The starting design is a nanobody against a LytTR family DNA-binding domain protein from a Bacteroidota bacterium. Nothing here is measured: the structures and the effects of each change are all computed predictions.

Target sequence: MAVPLTFRKNGFPYIRDGEDVLYAMAKDQNAILQFENGDQEMFGYRLNKFHQLVYLSNLFRRVHRSYLVKLCKVVNCKWLKAILANGEIIPLSRKGYKIVKKYLAMQKKQAALQDSSAS

Starting nanobody: EVQLQASGGGFVQPGGSLRLSCAASGYTLSRYVVGWFRQAPGKEREFVSAISLPVLGDTYYADSVKGRFTISRDNSKNTVYLQMNSLRAEDTATYYCAPLRPNSRVNSLDAVDYWGQGTQVTVSS

Co-folded model of the target and the binder:
Amino acid sequence: MAVPLTFRKNGFPYIRDGEDVLYAMAKDQNAILQFENGDQEMFGYRLNKFHQLVYLSNLFRRVHRSYLVKLCKVVNCKWLKAILANGEIIPLSRKGYKIVKKYLAMQKKQAALQDSSAS
Amino acid sequence: EVQLQASGGGFVQPGGSLRLSCAASGYTLSRYVVGWFRQAPGKEREFVSAISLPVLGDTYYADSVKGRFTISRDNSKNTVYLQMNSLRAEDTATYYCAPLRPNSRVNSLDAVDYWGQGTQVTVSS
């Protein structure tokens, strides 16, 4: 289900899909949304409000007090950092690191099962 | 795909008021940006107004209706309203409501995947 978010850019109102966000980062009283296509938007509300809007999509996890990430776009983690599919690196809390490690381990297990069933 | 049903049209004198309703059965409207559009006979369909998700609360209006029309929603009734005041003959049209798709401009016809049936508003001179 799409999560339509409204923005103004150059005076024109337009709609982005919150499910196309790669990660969101807290900045002061606002959140900055990094989109998968490379675009970046100032959301104009706090990170928790973005999390509330995308909660039901079940695509995102709070992995640091200042970061919410689309979990399926994390490709590796090390030293309390997540490496994202676009090559960016974001910090992880200790809880966030556990979440990401568990996810990556499950993805490896599922990939192995699908390869053997495809033979 | 979500189709929304517009209702509440009618005949009204210039300067009068009407309130249009936009409802969906089986869908929660608070998950959509909802837009109002209108089409007069022989003219292209045009944007009228839109309302963002309730958490955001933003509203948008075409210049031709700004100050006269008010869009709102009532989540307890799963309904979006268009209050039309100070109506003019040029407001005569079939009015449609629709969910707006992401990755589009709010005021673009390209924001709408499916048009439901509209409701006729006639302002007699």

Numbering runs sequentially along each chain, not by an antibody scheme. The nanobody's CDR3 lies along a target strand, with Asn103, Ser104 and Val106 making backbone hydrogen bonds to the target's Ile15 and Pro13. CDR1 touches the target's Met1, Pro4 and Ile15, while CDR2 reaches its Tyr45 and the helix carrying Lys49 and Leu53. Each variant is built on, and compared with, the best design so far, called the reference.

## Variant 1: positions 103 and 107

Changing asparagine 103 to glycine and asparagine 107 to aspartate, both in CDR3, leaves predicted affinity about level. Glycine keeps the backbone bond to target Ile15, which needs no side chain, and residue 107 makes no lasting contact either way. Neither change is kept.

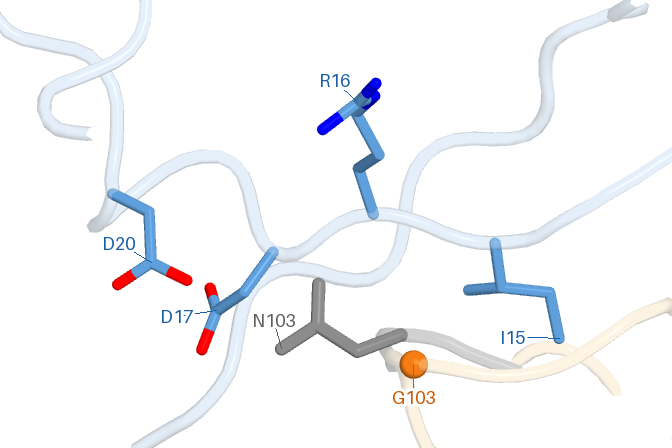
Asparagine 103 to glycine near target Ile15, Arg16 and Asp17, with the old side chain gray, the new residue orange and the target blue. Each close-up shows one of several predicted models, with close polar atoms joined by dashes; only those that persist from model to model count as bonds in the text.

## Variant 2: positions 28 and 33

Threonine 28 to serine with valine 33 to isoleucine, both in CDR1, is expected to help. Residue 28 stays off the interface, while Ile33 meets target Pro4 and Ile15 as valine does, perhaps filling that nonpolar patch better. Elsewhere, binder Phe47 gains target Phe12, and binder Asp58 replaces Leu56 in hydrogen bonding to target Tyr45. The two changes share the credit and form the new reference.

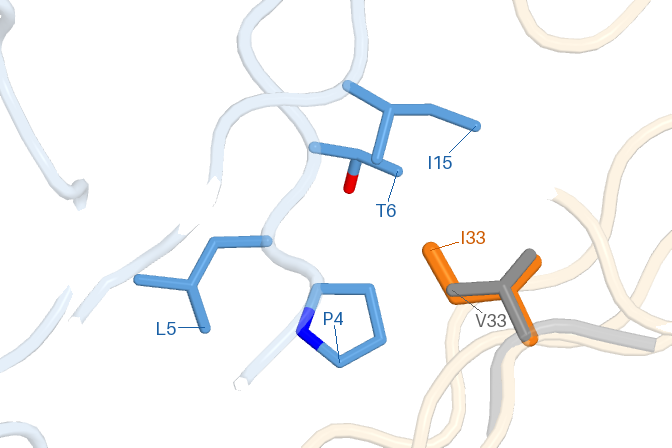
Valine 33 to isoleucine beside target Pro4 and Ile15.

## Variant 3: positions 33 and 105

With isoleucine 33 back to valine and CDR3 arginine 105 to proline, predicted affinity falls sharply. Valine still reaches target Pro4 and Ile15, but proline cannot reproduce arginine's hydrogen bonds to the target backbone at Asn10 and Phe12. Either change could contribute, and both are dropped.

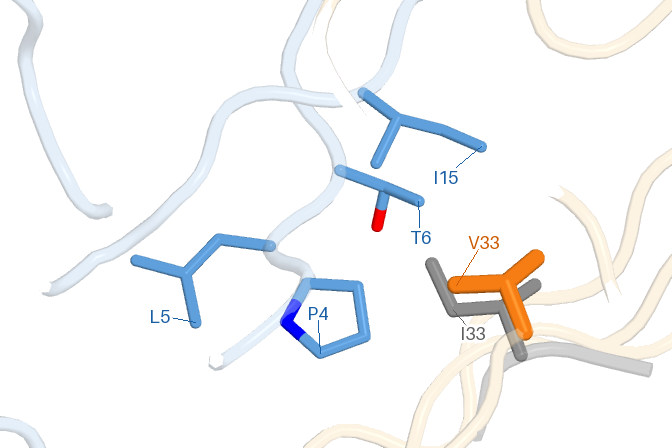
Isoleucine 33 to valine beside target Pro4, Thr6 and Ile15.

## Variant 4: positions 32 and 105

Pairing tyrosine 32 to lysine with arginine 105 to proline is expected to give a weaker binder. Lys32 loses tyrosine's contact with target Met1, and Pro105 trades arginine's hydrogen bonds for packing against target Tyr14. Both losses plausibly matter, and the reference stands.

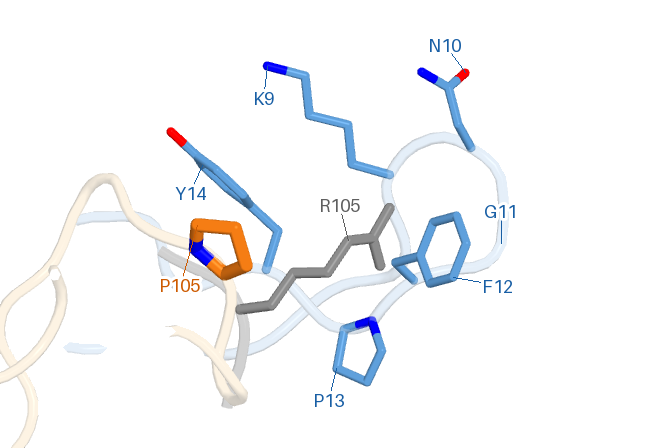
Arginine 105 to proline near target Asn10, Phe12 and Tyr14.

## Variant 5: positions 31 and 100

Arginine 31 to alanine plus leucine 100 to lysine is expected to hurt badly. In the reference, Arg31 rests on target Met1 and Leu100 on target Ile15. The variant has no reliable placement, so lost packing and a charge beside Ile15 are only possible causes. It is set aside.

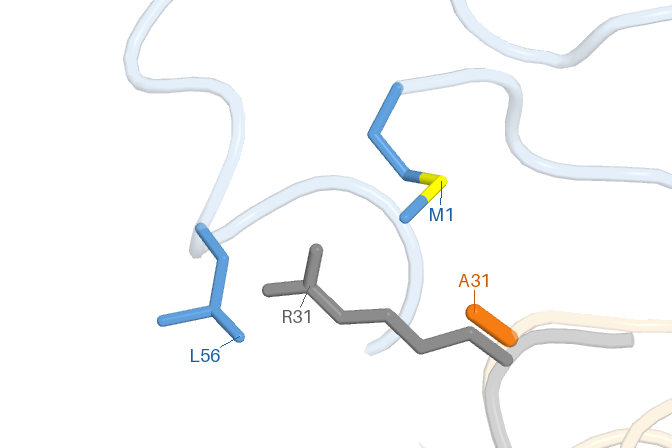
Arginine 31 to alanine near target Met1, overlaid on the reference pose.

## Variant 6: position 33

Isoleucine 33 to lysine, on its own, makes predicted affinity fall steeply and is discarded. No trustworthy complex emerges, but the nonpolar surface of target Pro4 and Ile15 probably offers nothing to compensate a buried charge.

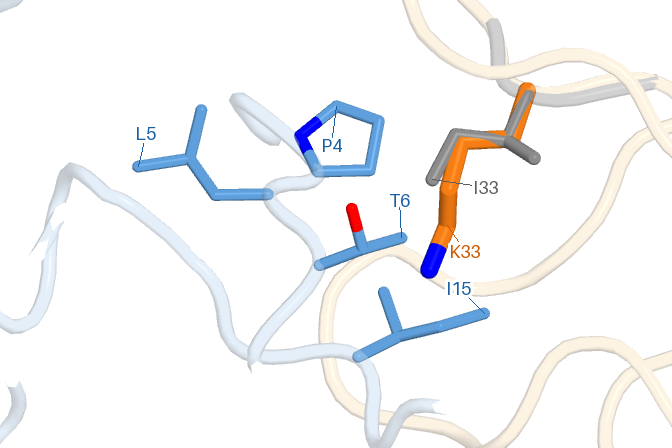
Isoleucine 33 to lysine near target Pro4 and Ile15, overlaid on the reference pose.

## Variant 7: position 31

Arginine 31 to phenylalanine is expected to make a much weaker binder, so arginine stays. The docking becomes uncertain, and arginine's contact with target Met1 hardly explains so large an effect.

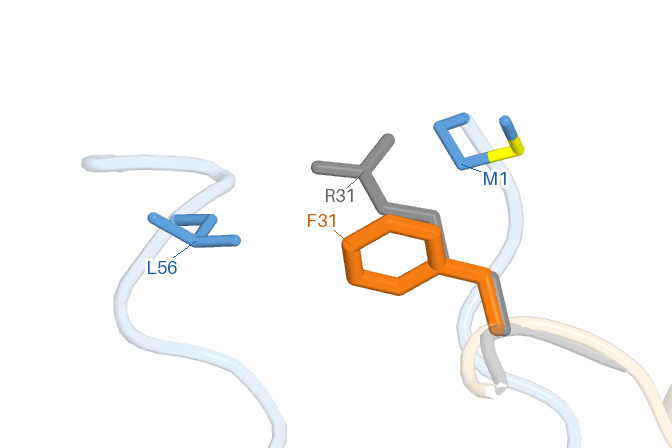
Arginine 31 to phenylalanine near target Met1, overlaid on the reference pose.

## Variant 8: positions 102 and 104

Proline 102 to aspartate and serine 104 to threonine together bring a large fall in predicted affinity, and neither is kept. Pro102 normally lies against target Ala2, Arg16 and Asp17, and Ser104 pairs with the backbone of target Ile15. Aspartate might repel Asp17, or branched threonine might disturb the pairing, but there is no dependable pose to check.

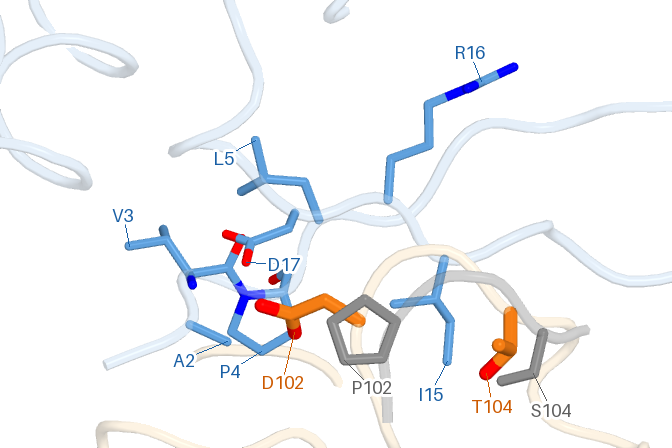
Proline 102 to aspartate and serine 104 to threonine near target Ile15 and Asp17, overlaid on the reference pose.

## Variant 9: positions 58 and 105

Changing aspartate 58 to leucine in CDR2 and arginine 105 to methionine is expected to hurt greatly. The binding geometry is unresolved, though neither nonpolar side chain could make the original hydrogen bonds, from Asp58 to target Tyr45 and from Arg105 to target Asn10 and Phe12. The reference is unchanged.

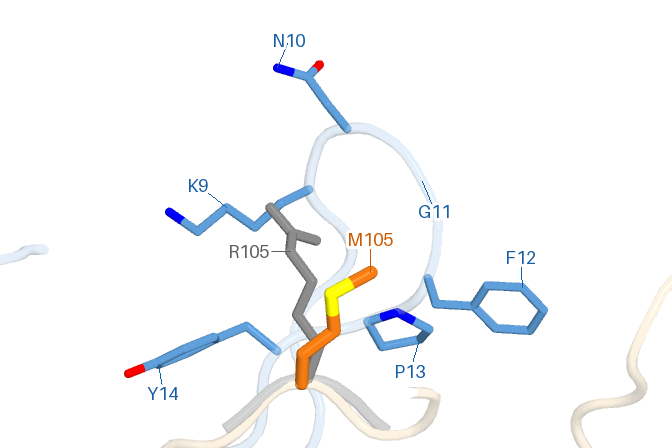
Arginine 105 to methionine near target Asn10 and Phe12, overlaid on the reference pose.

## Variant 10: position 102

With proline 102 to valine, predicted affinity rises. Valine keeps target Arg16 and Asp17 and exchanges Ala2 for Pro4 and Ile15. Its branched nonpolar side chain likely extends the packing over the patch that binder Ile33 already covers. This becomes the reference.

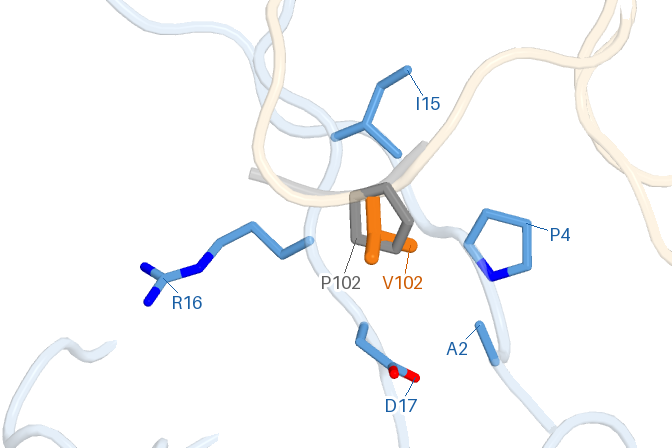
Proline 102 to valine among target Pro4, Ile15, Arg16 and Asp17.

## Variant 11: positions 31 and 103

The variant with arginine 31 to tyrosine and asparagine 103 to tryptophan is expected to be a far weaker binder and is dropped. It cannot be placed with confidence. Tryptophan may crowd the backbone bonds to target Tyr14 and Ile15, although variant 7 suggests that an aromatic ring at 31 could suffice.

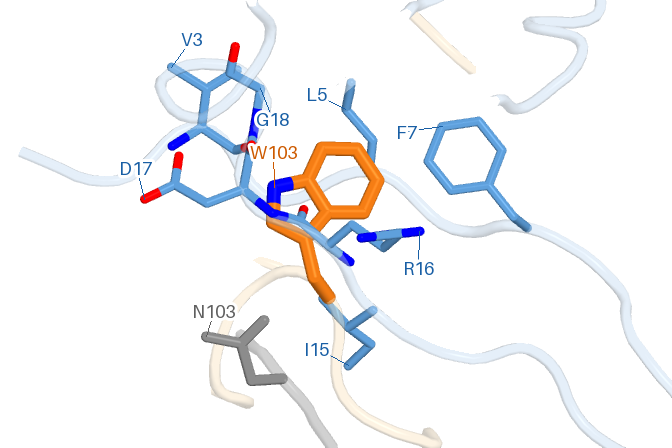
Asparagine 103 to tryptophan near target Ile15 and Arg16, overlaid on the reference pose.

## Variant 12: positions 55 and 57

In CDR2, valine 55 to glycine with glycine 57 to asparagine is expected to help. Residue 55 gives up its packing against target Lys49 and Leu53 and merely grazes Lys49, while residue 57 gains a backbone hydrogen bond to target Tyr45. Moving the flexible glycine may let the loop settle better. The pair is carried forward.

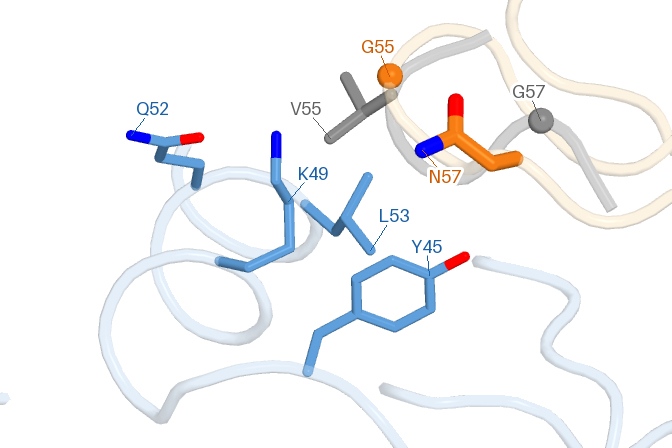
Valine 55 to glycine and glycine 57 to asparagine near target Tyr45, Lys49 and Leu53.

## Variant 13: position 57

Asparagine 57 to glutamate makes little difference to predicted affinity. The bond to target Tyr45 survives, presumably because it runs through the backbone. Asparagine remains in the reference.

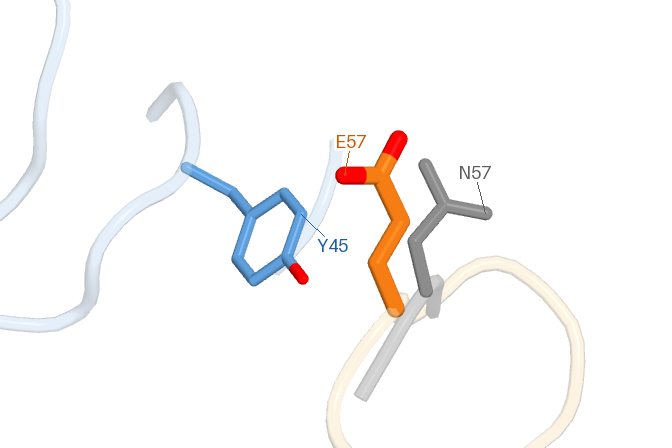
Asparagine 57 to glutamate beside target Tyr45.

## Variant 14: position 105

On changing arginine 105 to tyrosine, predicted affinity falls a long way. Arg105 now only brushes target Phe12, Pro13 and Tyr14, whereas the variant docks differently, with Tyr105 against target Phe43, Tyr45, Lys49 and Leu53. These new contacts apparently cannot make up for the original arrangement, and arginine is retained.

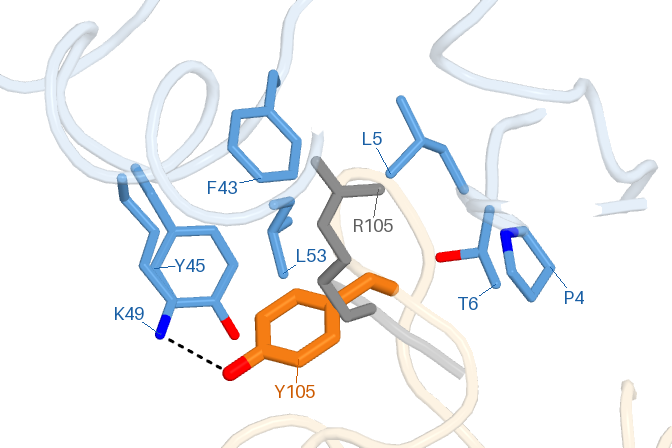
Arginine 105 to tyrosine near target Phe43, Tyr45 and Lys49, with the reference binder overlaid on the new pose.

## Variant 15: positions 53 and 107

Leucine 53 to tyrosine with asparagine 107 to threonine is expected to hurt severely. Tyr53 keeps target Pro4 and adds target Val3 and Leu53, but binder Asp58 loses its bond to target Tyr45, and residue 107 loses a faint contact with target Phe12. The larger ring may displace CDR2. Both changes are dropped.

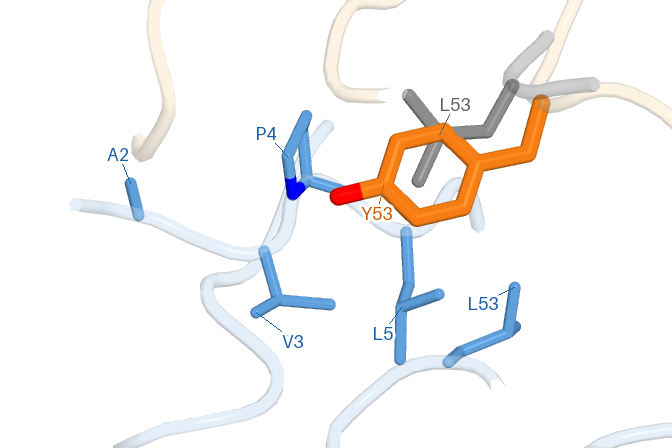
Binder leucine 53 to tyrosine near target Val3, Pro4 and Leu53.

## Variant 16: positions 56 and 102

Leucine 56 to tryptophan plus valine 102 to isoleucine is expected to yield a much weaker binder. The pose shifts: residue 56 loses target Tyr45, residue 102 loses target Arg16, binder Leu53 leaves target Pro4, and Asn57 no longer bonds to Tyr45. Extra bulk at either site may be responsible, and the reference holds.

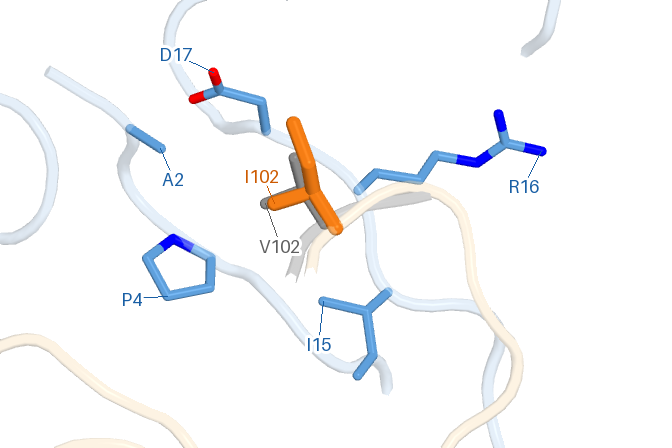
Valine 102 to isoleucine near target Pro4, Ile15 and Asp17.

## The resulting design

The best design is variant 12, expected to be a far stronger binder than the start. It carries threonine 28 to serine, valine 33 to isoleucine, valine 55 to glycine, glycine 57 to asparagine and proline 102 to valine.

Final sequence: EVQLQASGGGFVQPGGSLRLSCAASGYSLSRYIVGWFRQAPGKEREFVSAISLPGLNDTYYADSVKGRFTISRDNSKNTVYLQMNSLRAEDTATYYCAPLRVNSRVNSLDAVDYWGQGTQVTVSS

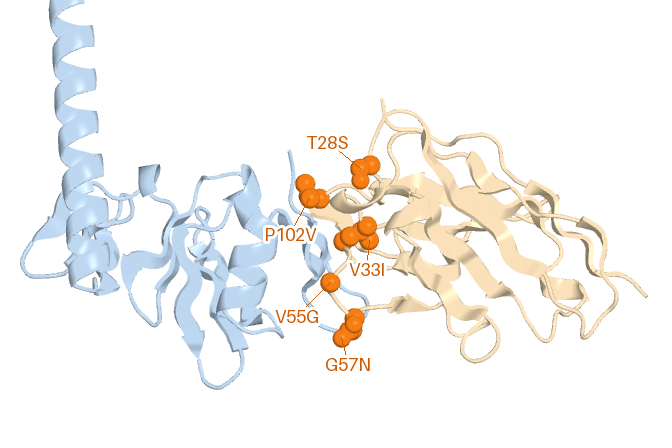
The final complex, with the target pale blue, the binder pale orange and side chains that differ from the start as orange spheres.

The predictions favor medium-sized aliphatic side chains over the target's Pro4 and Ile15, supplied by binder Ile33, Leu53, Leu100 and Val102. Beside them, binder residues 103, 104 and 106 pair with the target backbone, and Tyr60 hydrogen bonds to target Thr6. Around target Tyr45, the favored CDR2 has glycine at 55, leucine at 56, a backbone bond from asparagine or glutamate at 57, and aspartate at 58.

They also favor keeping arginine at binder positions 31 and 105, modest as those contacts look. They disfavor lysine at 33 and the aromatic replacements tried for those arginines. On the less direct evidence of paired changes, they also argue against charge at 100 or 102 and large rings at 53, 56 or 103.